# A minibinder for a helix-turn-helix domain-containing protein

A phenylalanine at the start of a target helix sat at the centre of this site, surrounded by side chains from both binder helices. The target, a helix-turn-helix domain-containing protein, also offered a pair of arginines, a leucine-alanine patch and a proline-rich tail.

Target: MVRTPLTPEERARGERLGRLLREARDGRSMVVIAASAGISPETLRKIETGRAPTPAFFTVAALAGALGLSMDDLLARCACEPVSGAAGSAPGPLAPRGPGTPPAPFPLTA

Starting binder, 63 residues: PPLRLSPEQKAFLLGLLRDFMGSLQREYREVRAAGEMTPARRREFDRQWRQLWDRFWAVKQAQ

A model of the two together, with the target as the first chain:
């Protein structure tokens, strides 16, 4: 298995994801959140600081769960920059809710 | 329902979702190669793939 070098865009994206996760953690214990997500606090620190900019999907899903967020909630936070603490500041939904059906899922066996 | 994203937000989310989908495929291949794929694990992979794909589609269609 060969990993390609990270592009500047990939690095920047990981740094943004890490910052978002830190902000969502909102002062809660890294040890508690990491334990709930099944990773070490050291791994969580690397993710939050961008030192691990492409974390595995299941790791991010577990972190979202530990933070009390669905993956859709997490992605909605990515799409909406936080504003100063105005009343009713809950993140807006990001996922489509219309009747449209997306194309069939891409097969994983390929 | 319309989803409104800036060009920067759209590019970020599409890239992130592509990373997640690639990660899921890699993990799937690794579990299968290790002989550890169970029906329950396969259903979890399929469920997660469907969710990522739906989100990717929504972001791609965003204004």
């Amino acid at each position: 298995m060969v990993r390609t070098p990270l592009t500047p865009e990939e690095r920047a994206r990981g740094e943004r994801l890490g910052r978002l996760l830190r902000e969502a953690r909102d002062g809660r214990s890294m040890v508690v959140i990491a334990a709930s997500a099944g990773i070490s606090p050291e791994t969580l620190r690397k993710i939050e600081t961008g030192r691990a900019p492409t974390p595995a999907f299941f790791t991010v899903a577990a972190l979202a769960g530990a933070l009390g967020l669905s993956m859709d909630d997490l992605l909605a936070r990515c799409a909406c920059e936080p504003v100063s603490g105005a009343a009713g500041s809950a993140p807006g939904p990001l996922a489509p809710r219309g009747p449209g059906t997306p194309p069939a899922p891409f097969p994983l066996t390929a | 329902p319309p989803l409104r994203l800036s060009p920067e937000q759209k590019a970020f989310l599409l890239g992130l979702l592509r990373d997640f989908m690639g990660s899921l495929q890699r993990e799937y291949r690794e579990v299968r190669a290790a002989g550890e794929m169970t029906p329950a694990r396969r259903r979890e992979f399929d469920r997660q793939w469907r969710q990522l794909w739906d989100r990717f589609w929504a972001v791609k269609q965003a204004q």

All structures and effects here came from a predictive model and may not reflect real binding. Every swap was in the binder, and each variant was built on and compared with the best design so far.

## The central phenylalanines and their surroundings

The variant with p.Pro1Gly, p.Gln48Ala and p.Trp57Tyr was predicted to bind far more tightly. Ala48 touched target Phe57 and Phe58, whereas glutamine had touched only Phe57, perhaps because a small side chain let the rings approach. Tyr57 kept tryptophan's contact with target Pro102 and added Thr101. Position 1 made no lasting contact either way. No swap could be credited alone, and all three were carried forward.

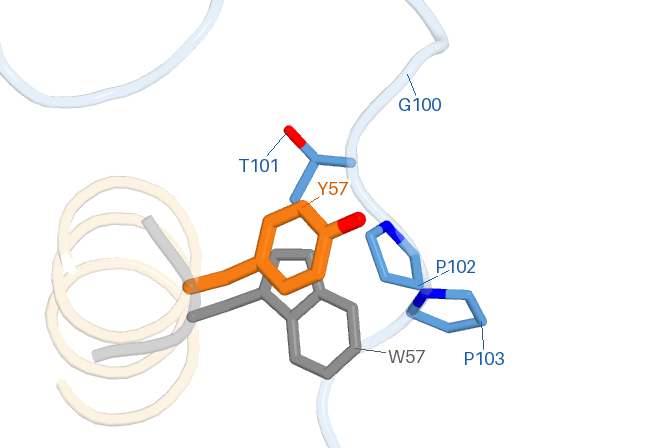
The p.Trp57Tyr swap beside target Thr101 and Pro102, with the old side chain gray, the new one orange and target residues blue. Here and below, any dashes link polar atoms that lie close in one sampled model; the discussion ignores those that don't recur across predictions.

With p.Phe12Glu, p.Glu27Val and p.Arg42Lys, computed binding went down sharply. Phe12 had lain against target Arg13, Arg16 and Cys78, Glu27 had touched target Ala56 and hydrogen-bonded to the Phe57 backbone, and Arg42 had no regular partner. The variant could not be placed reliably, so its contacts were unknown.

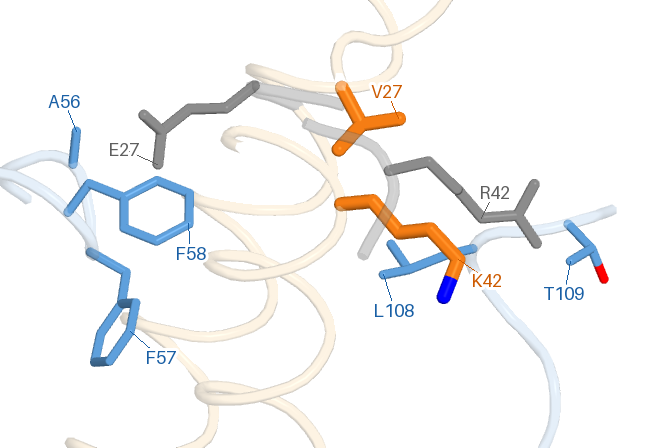
The p.Glu27Val and p.Arg42Lys swaps, overlaid on the earlier pose, with target Ala56, Phe57, Phe58 and Leu108.

Combining p.Phe12Ile, p.Glu27Asp and p.Leu52Pro was predicted to diminish binding greatly. Ile12 retained only target Arg16, and the shorter Asp27 lost the backbone hydrogen bond. Pro52 still met target Phe57, but proline tends to distort helices, which may explain why the binder shifted.

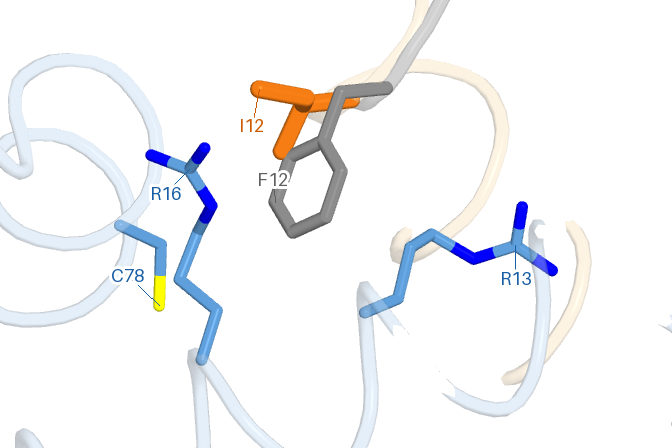
The p.Phe12Ile swap with target Arg13, Arg16 and Cys78.

## The helical face and its charged edges

Predicted affinity was lower with p.Glu27Ser and p.Arg55Asn. Ser27 no longer engaged the target. Asn55 still touched target Leu75, but replaced arginine's salt bridge to Asp72 with a neutral hydrogen bond, probably a poorer match for that charge.

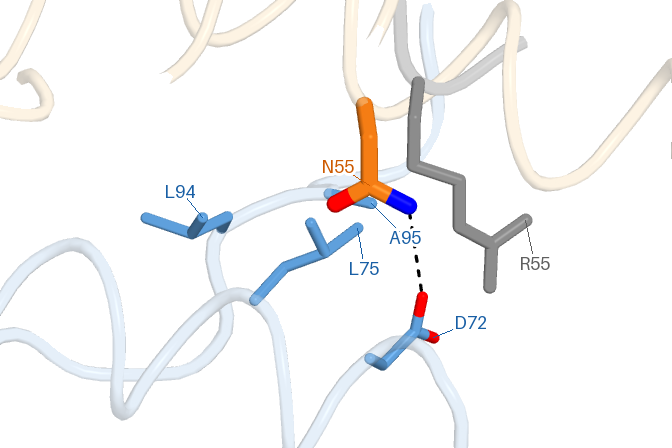
The p.Arg55Asn swap with target Asp72, Leu75, Leu94 and Ala95.

For p.Leu13Ser, p.Leu16Lys and p.Leu17Gly, the predicted effect was strongly negative. The leucines had covered target Leu75, Cys78 and Ala79. Ser13 only grazed Ala79, Gly17 made no stable contact, and Lys16 met target Arg13, Leu17 and the Pro53 backbone in a different pose. Stripping this hydrophobic face probably unseated the helix.

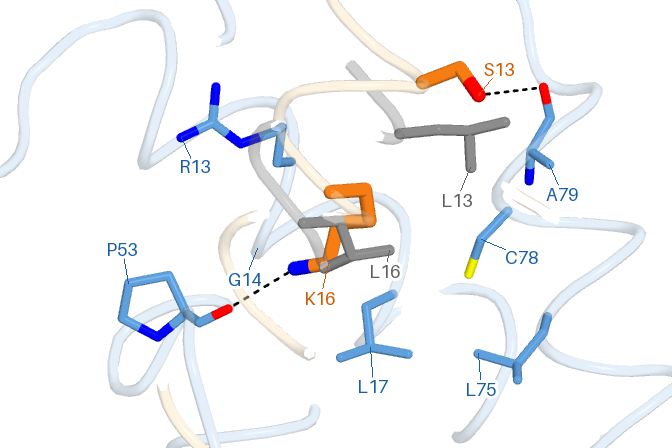
The p.Leu16Lys and p.Leu13Ser swaps with target Arg13, Leu17, Pro53, Leu75 and Ala79.

The pair p.Gln9His and p.Glu27Ile was predicted to bind much more weakly. His9 preserved glutamine's packing and backbone hydrogen bond at target Ala79 and added a bond to Arg16. Ile27 could not make glutamate's hydrogen bond, making it the likelier, though unproven, cause.

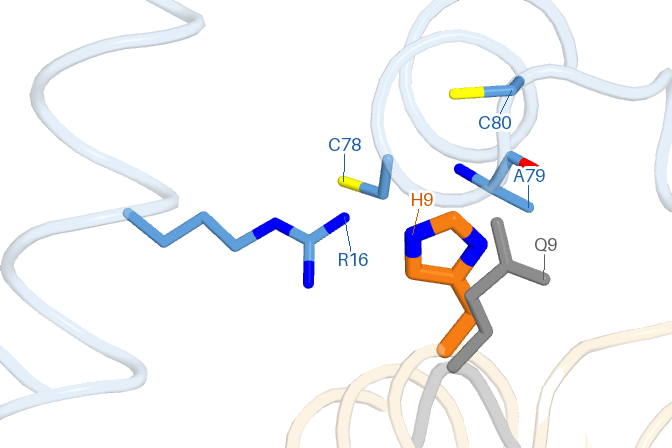
The p.Gln9His swap, with the old binder overlaid on the new pose, beside target Arg16 and Ala79.

Computed binding went down with p.Gly15Asp, p.Phe45Met and p.Arg50Ile. Asp15 formed a salt bridge with target Arg13, which glycine had only brushed, and the previously unengaged position 50 now grazed target Ala104. Met45 still met target Phe58, though perhaps less snugly than a ring. Binder Glu27 also lost its contacts.

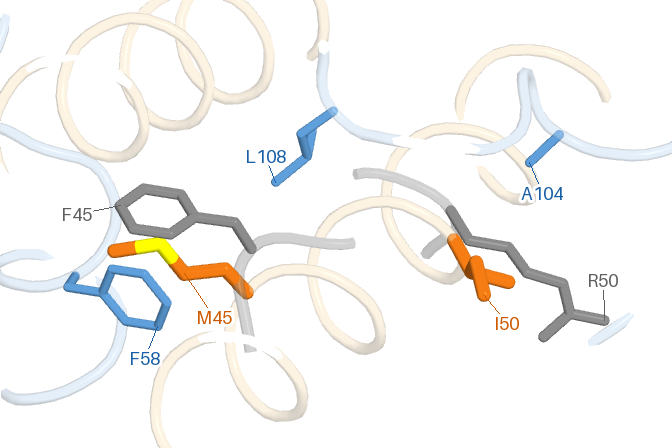
The p.Phe45Met and p.Arg50Ile swaps with target Phe58, Ala104 and Leu108.

## The tail and the rim of the site

Swaps p.Asp54Arg and p.Ala58Ile left predicted binding about the same, and were not kept. Arg54 rested on target Pro96 and Thr101, which aspartate had only skimmed, while Ile58, like alanine, hardly met the tail. Binder Glu27 again lost its hydrogen bond, so that bond alone seemed not to be decisive.

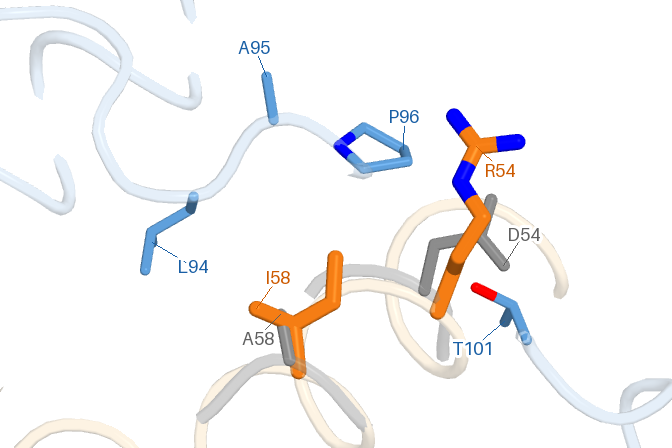
The p.Asp54Arg and p.Ala58Ile swaps with target Leu94, Ala95, Pro96 and Thr101.

Predicted affinity was far lower with p.Leu3Lys, p.Phe12Trp and p.Arg26Gly. Lys3 gave up leucine's packing on target Leu94, and Gly26 lost a faint contact with target Thr54. Trp12 kept phenylalanine's partners and added target Leu17, but binder Phe20 lost that same leucine. Crowding, or a helix loosened by glycine, may have contributed.

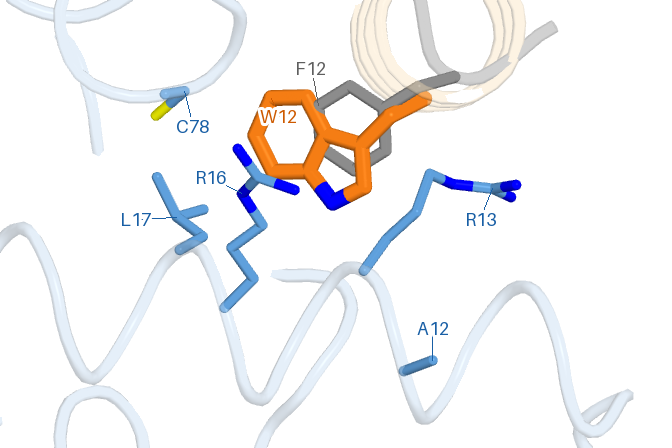
The p.Phe12Trp swap with target Arg13, Arg16, Leu17 and Cys78.

Together, p.Gly22Arg and p.Ser23Ala were predicted to boost binding. Arg22 formed a salt bridge with target Glu10 where glycine had offered nothing, despite nearing the positive Arg13. Ala23 gave up serine's contact with target Ala56 and hydrogen bond to the Phe57 backbone. The binder shifted, bringing its Leu24 onto target Phe57 and letting its Arg26 bond to the target Thr54 backbone. Both swaps, which also favor a helix, were carried forward.

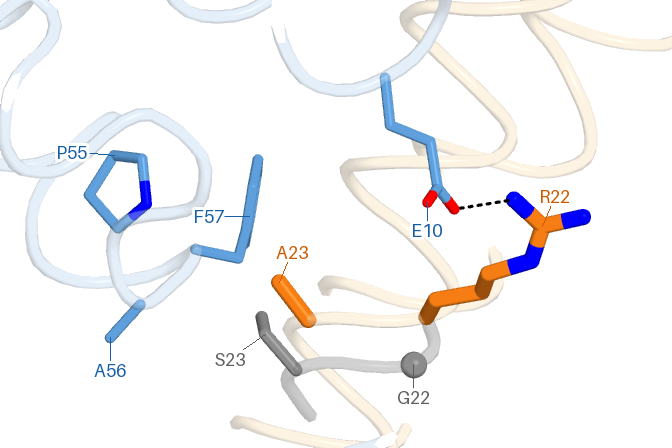
The p.Ser23Ala and p.Gly22Arg swaps with target Glu10, Pro55, Ala56 and Phe57.

## Around target Asp72 and Ala79

With p.Leu16Ile and p.Arg55Phe, the predicted effect was heavily negative. Ile16 moved from target Cys78 to Arg13 and Leu17. Phe55 lay against target Met71, Asp72, Leu75 and Arg97 but, like asparagine earlier, could not form the salt bridge. Extra packing apparently did not make up for that charge pair.

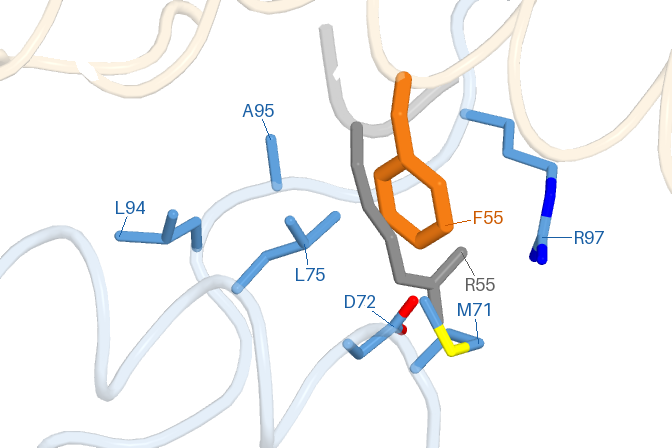
The p.Arg55Phe swap with target Met71, Asp72, Leu75 and Arg97.

The variant carrying p.Gln9Gly and p.Arg26Asn was predicted to bind more weakly. Each swap removed a hydrogen bond to the target backbone, at Ala79 and Thr54 respectively, presumably because the replacements lacked reach.

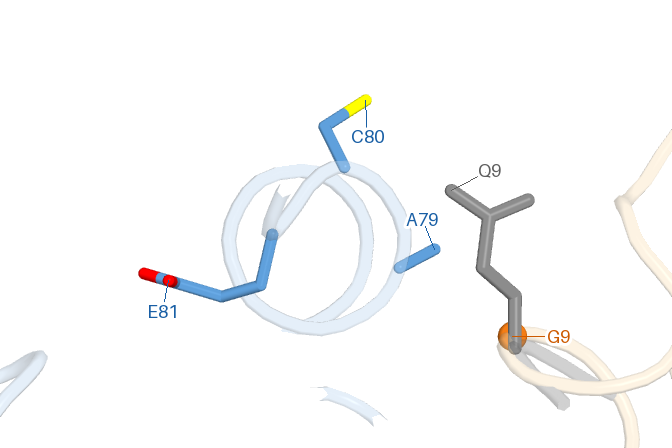
The p.Gln9Gly swap with target Ala79, Cys80 and Glu81.

## The proline-rich stretch and the arginine pair

Computed binding was essentially unchanged by p.Trp53Val, p.Asp54Gln and p.Tyr57Ile, which were not retained. The old side chains had touched target Pro103, Arg97, Gly98 and Pro99, whereas the new ones only brushed Pro102, through Val53. This probably flexible stretch seemed to contribute little.

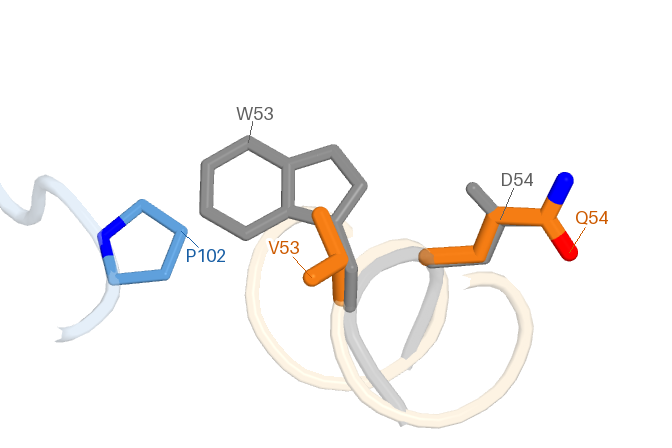
The p.Trp53Val and p.Asp54Gln swaps, with the old binder overlaid on the new pose, near target Pro102.

Pairing p.Phe12Leu with p.Leu52Phe was predicted to diminish binding severely. Leu12 kept target Arg13 and Arg16 but lost Cys78. Phe52 met target Phe57 as leucine had, while binder Arg55 left target Leu75, possibly displaced by the bulkier ring.

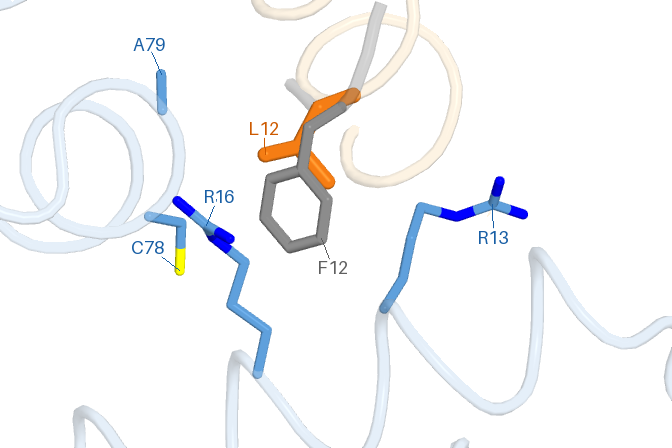
The p.Phe12Leu swap with target Arg13, Arg16, Cys78 and Ala79.

When p.Phe12Leu came with p.Asp54Arg instead, computed binding went up. Leu12 again lay along the target's two arginines, and position 54 moved from target Arg97 to Thr101. Binder Leu24 and Gln25 gained contacts with target Leu108 and Pro107. Both swaps were kept, and the contrast pointed to Phe52 as the previous variant's likely problem.

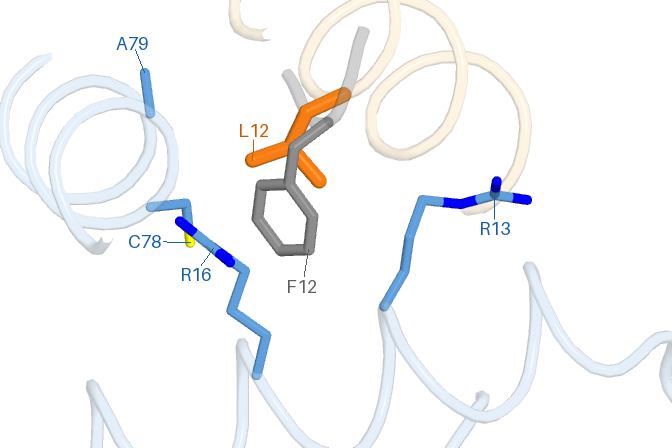
The p.Phe12Leu swap beside target Arg13 and Arg16, with Cys78 and Ala79 also drawn.

Predicted affinity held about level with p.Leu3Thr and p.Arg54Glu, which were not adopted. Thr3 traded packing on target Leu94 for a hydrogen bond to the Pro93 backbone. Glu54 touched target Thr101 just as arginine had, suggesting that charge mattered little there.

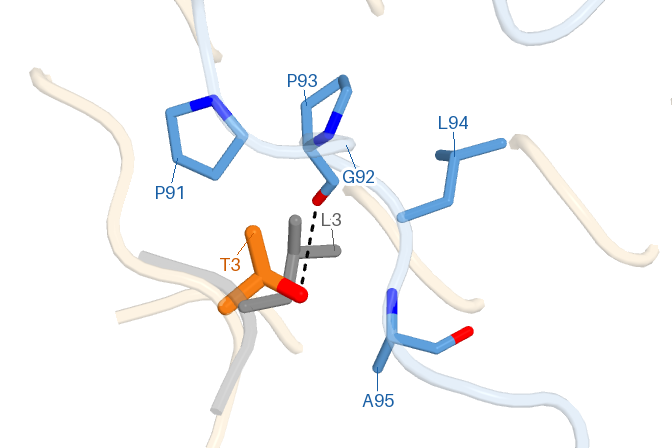
The p.Leu3Thr swap with target Pro93 and Leu94.

## The whole interface

The best design overall carried p.Pro1Gly, p.Phe12Leu, p.Gly22Arg, p.Ser23Ala, p.Gln48Ala, p.Asp54Arg and p.Trp57Tyr. It was predicted to bind far more tightly than the starting binder, with a confidently modelled interface.

Final binder: GPLRLSPEQKALLLGLLRDFMRALQREYREVRAAGEMTPARRREFDRAWRQLWRRFYAVKQAQ

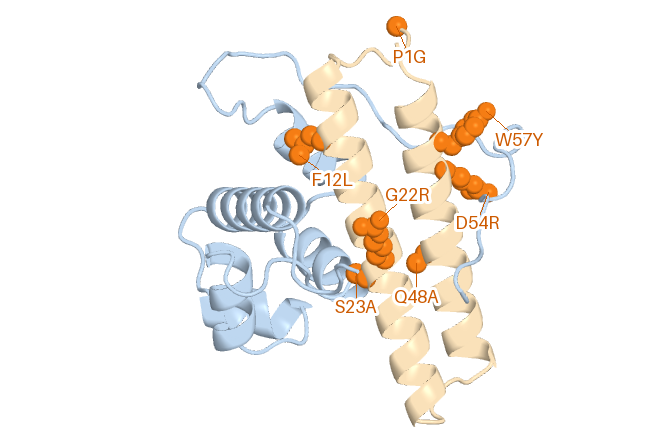
The final complex, with the target pale blue, the binder pale orange and side chains that differ from the start as orange spheres.

Although swaps were never tested singly, the predictions favored a hydrophobic cradle for target Phe57 and Phe58, made of binder Phe20, Leu24, Phe45, a small Ala48 and Leu52. They also favored leucines at binder positions 13, 16 and 17 over target Leu75, Cys78 and Ala79, and leucine or phenylalanine at 12 against the arginine pair. At the edges, they favored binder Arg55 opposite target Asp72, Arg22 opposite Glu10, and long polar side chains at binder positions 9, 26 and 27. Positions 53, 54 and 57, facing the tail, appeared tolerant.

The predictions argued against polar residues on the leucine face, proline or an aromatic ring at binder position 52, an uncharged residue at 55, and new glycines within the first helix.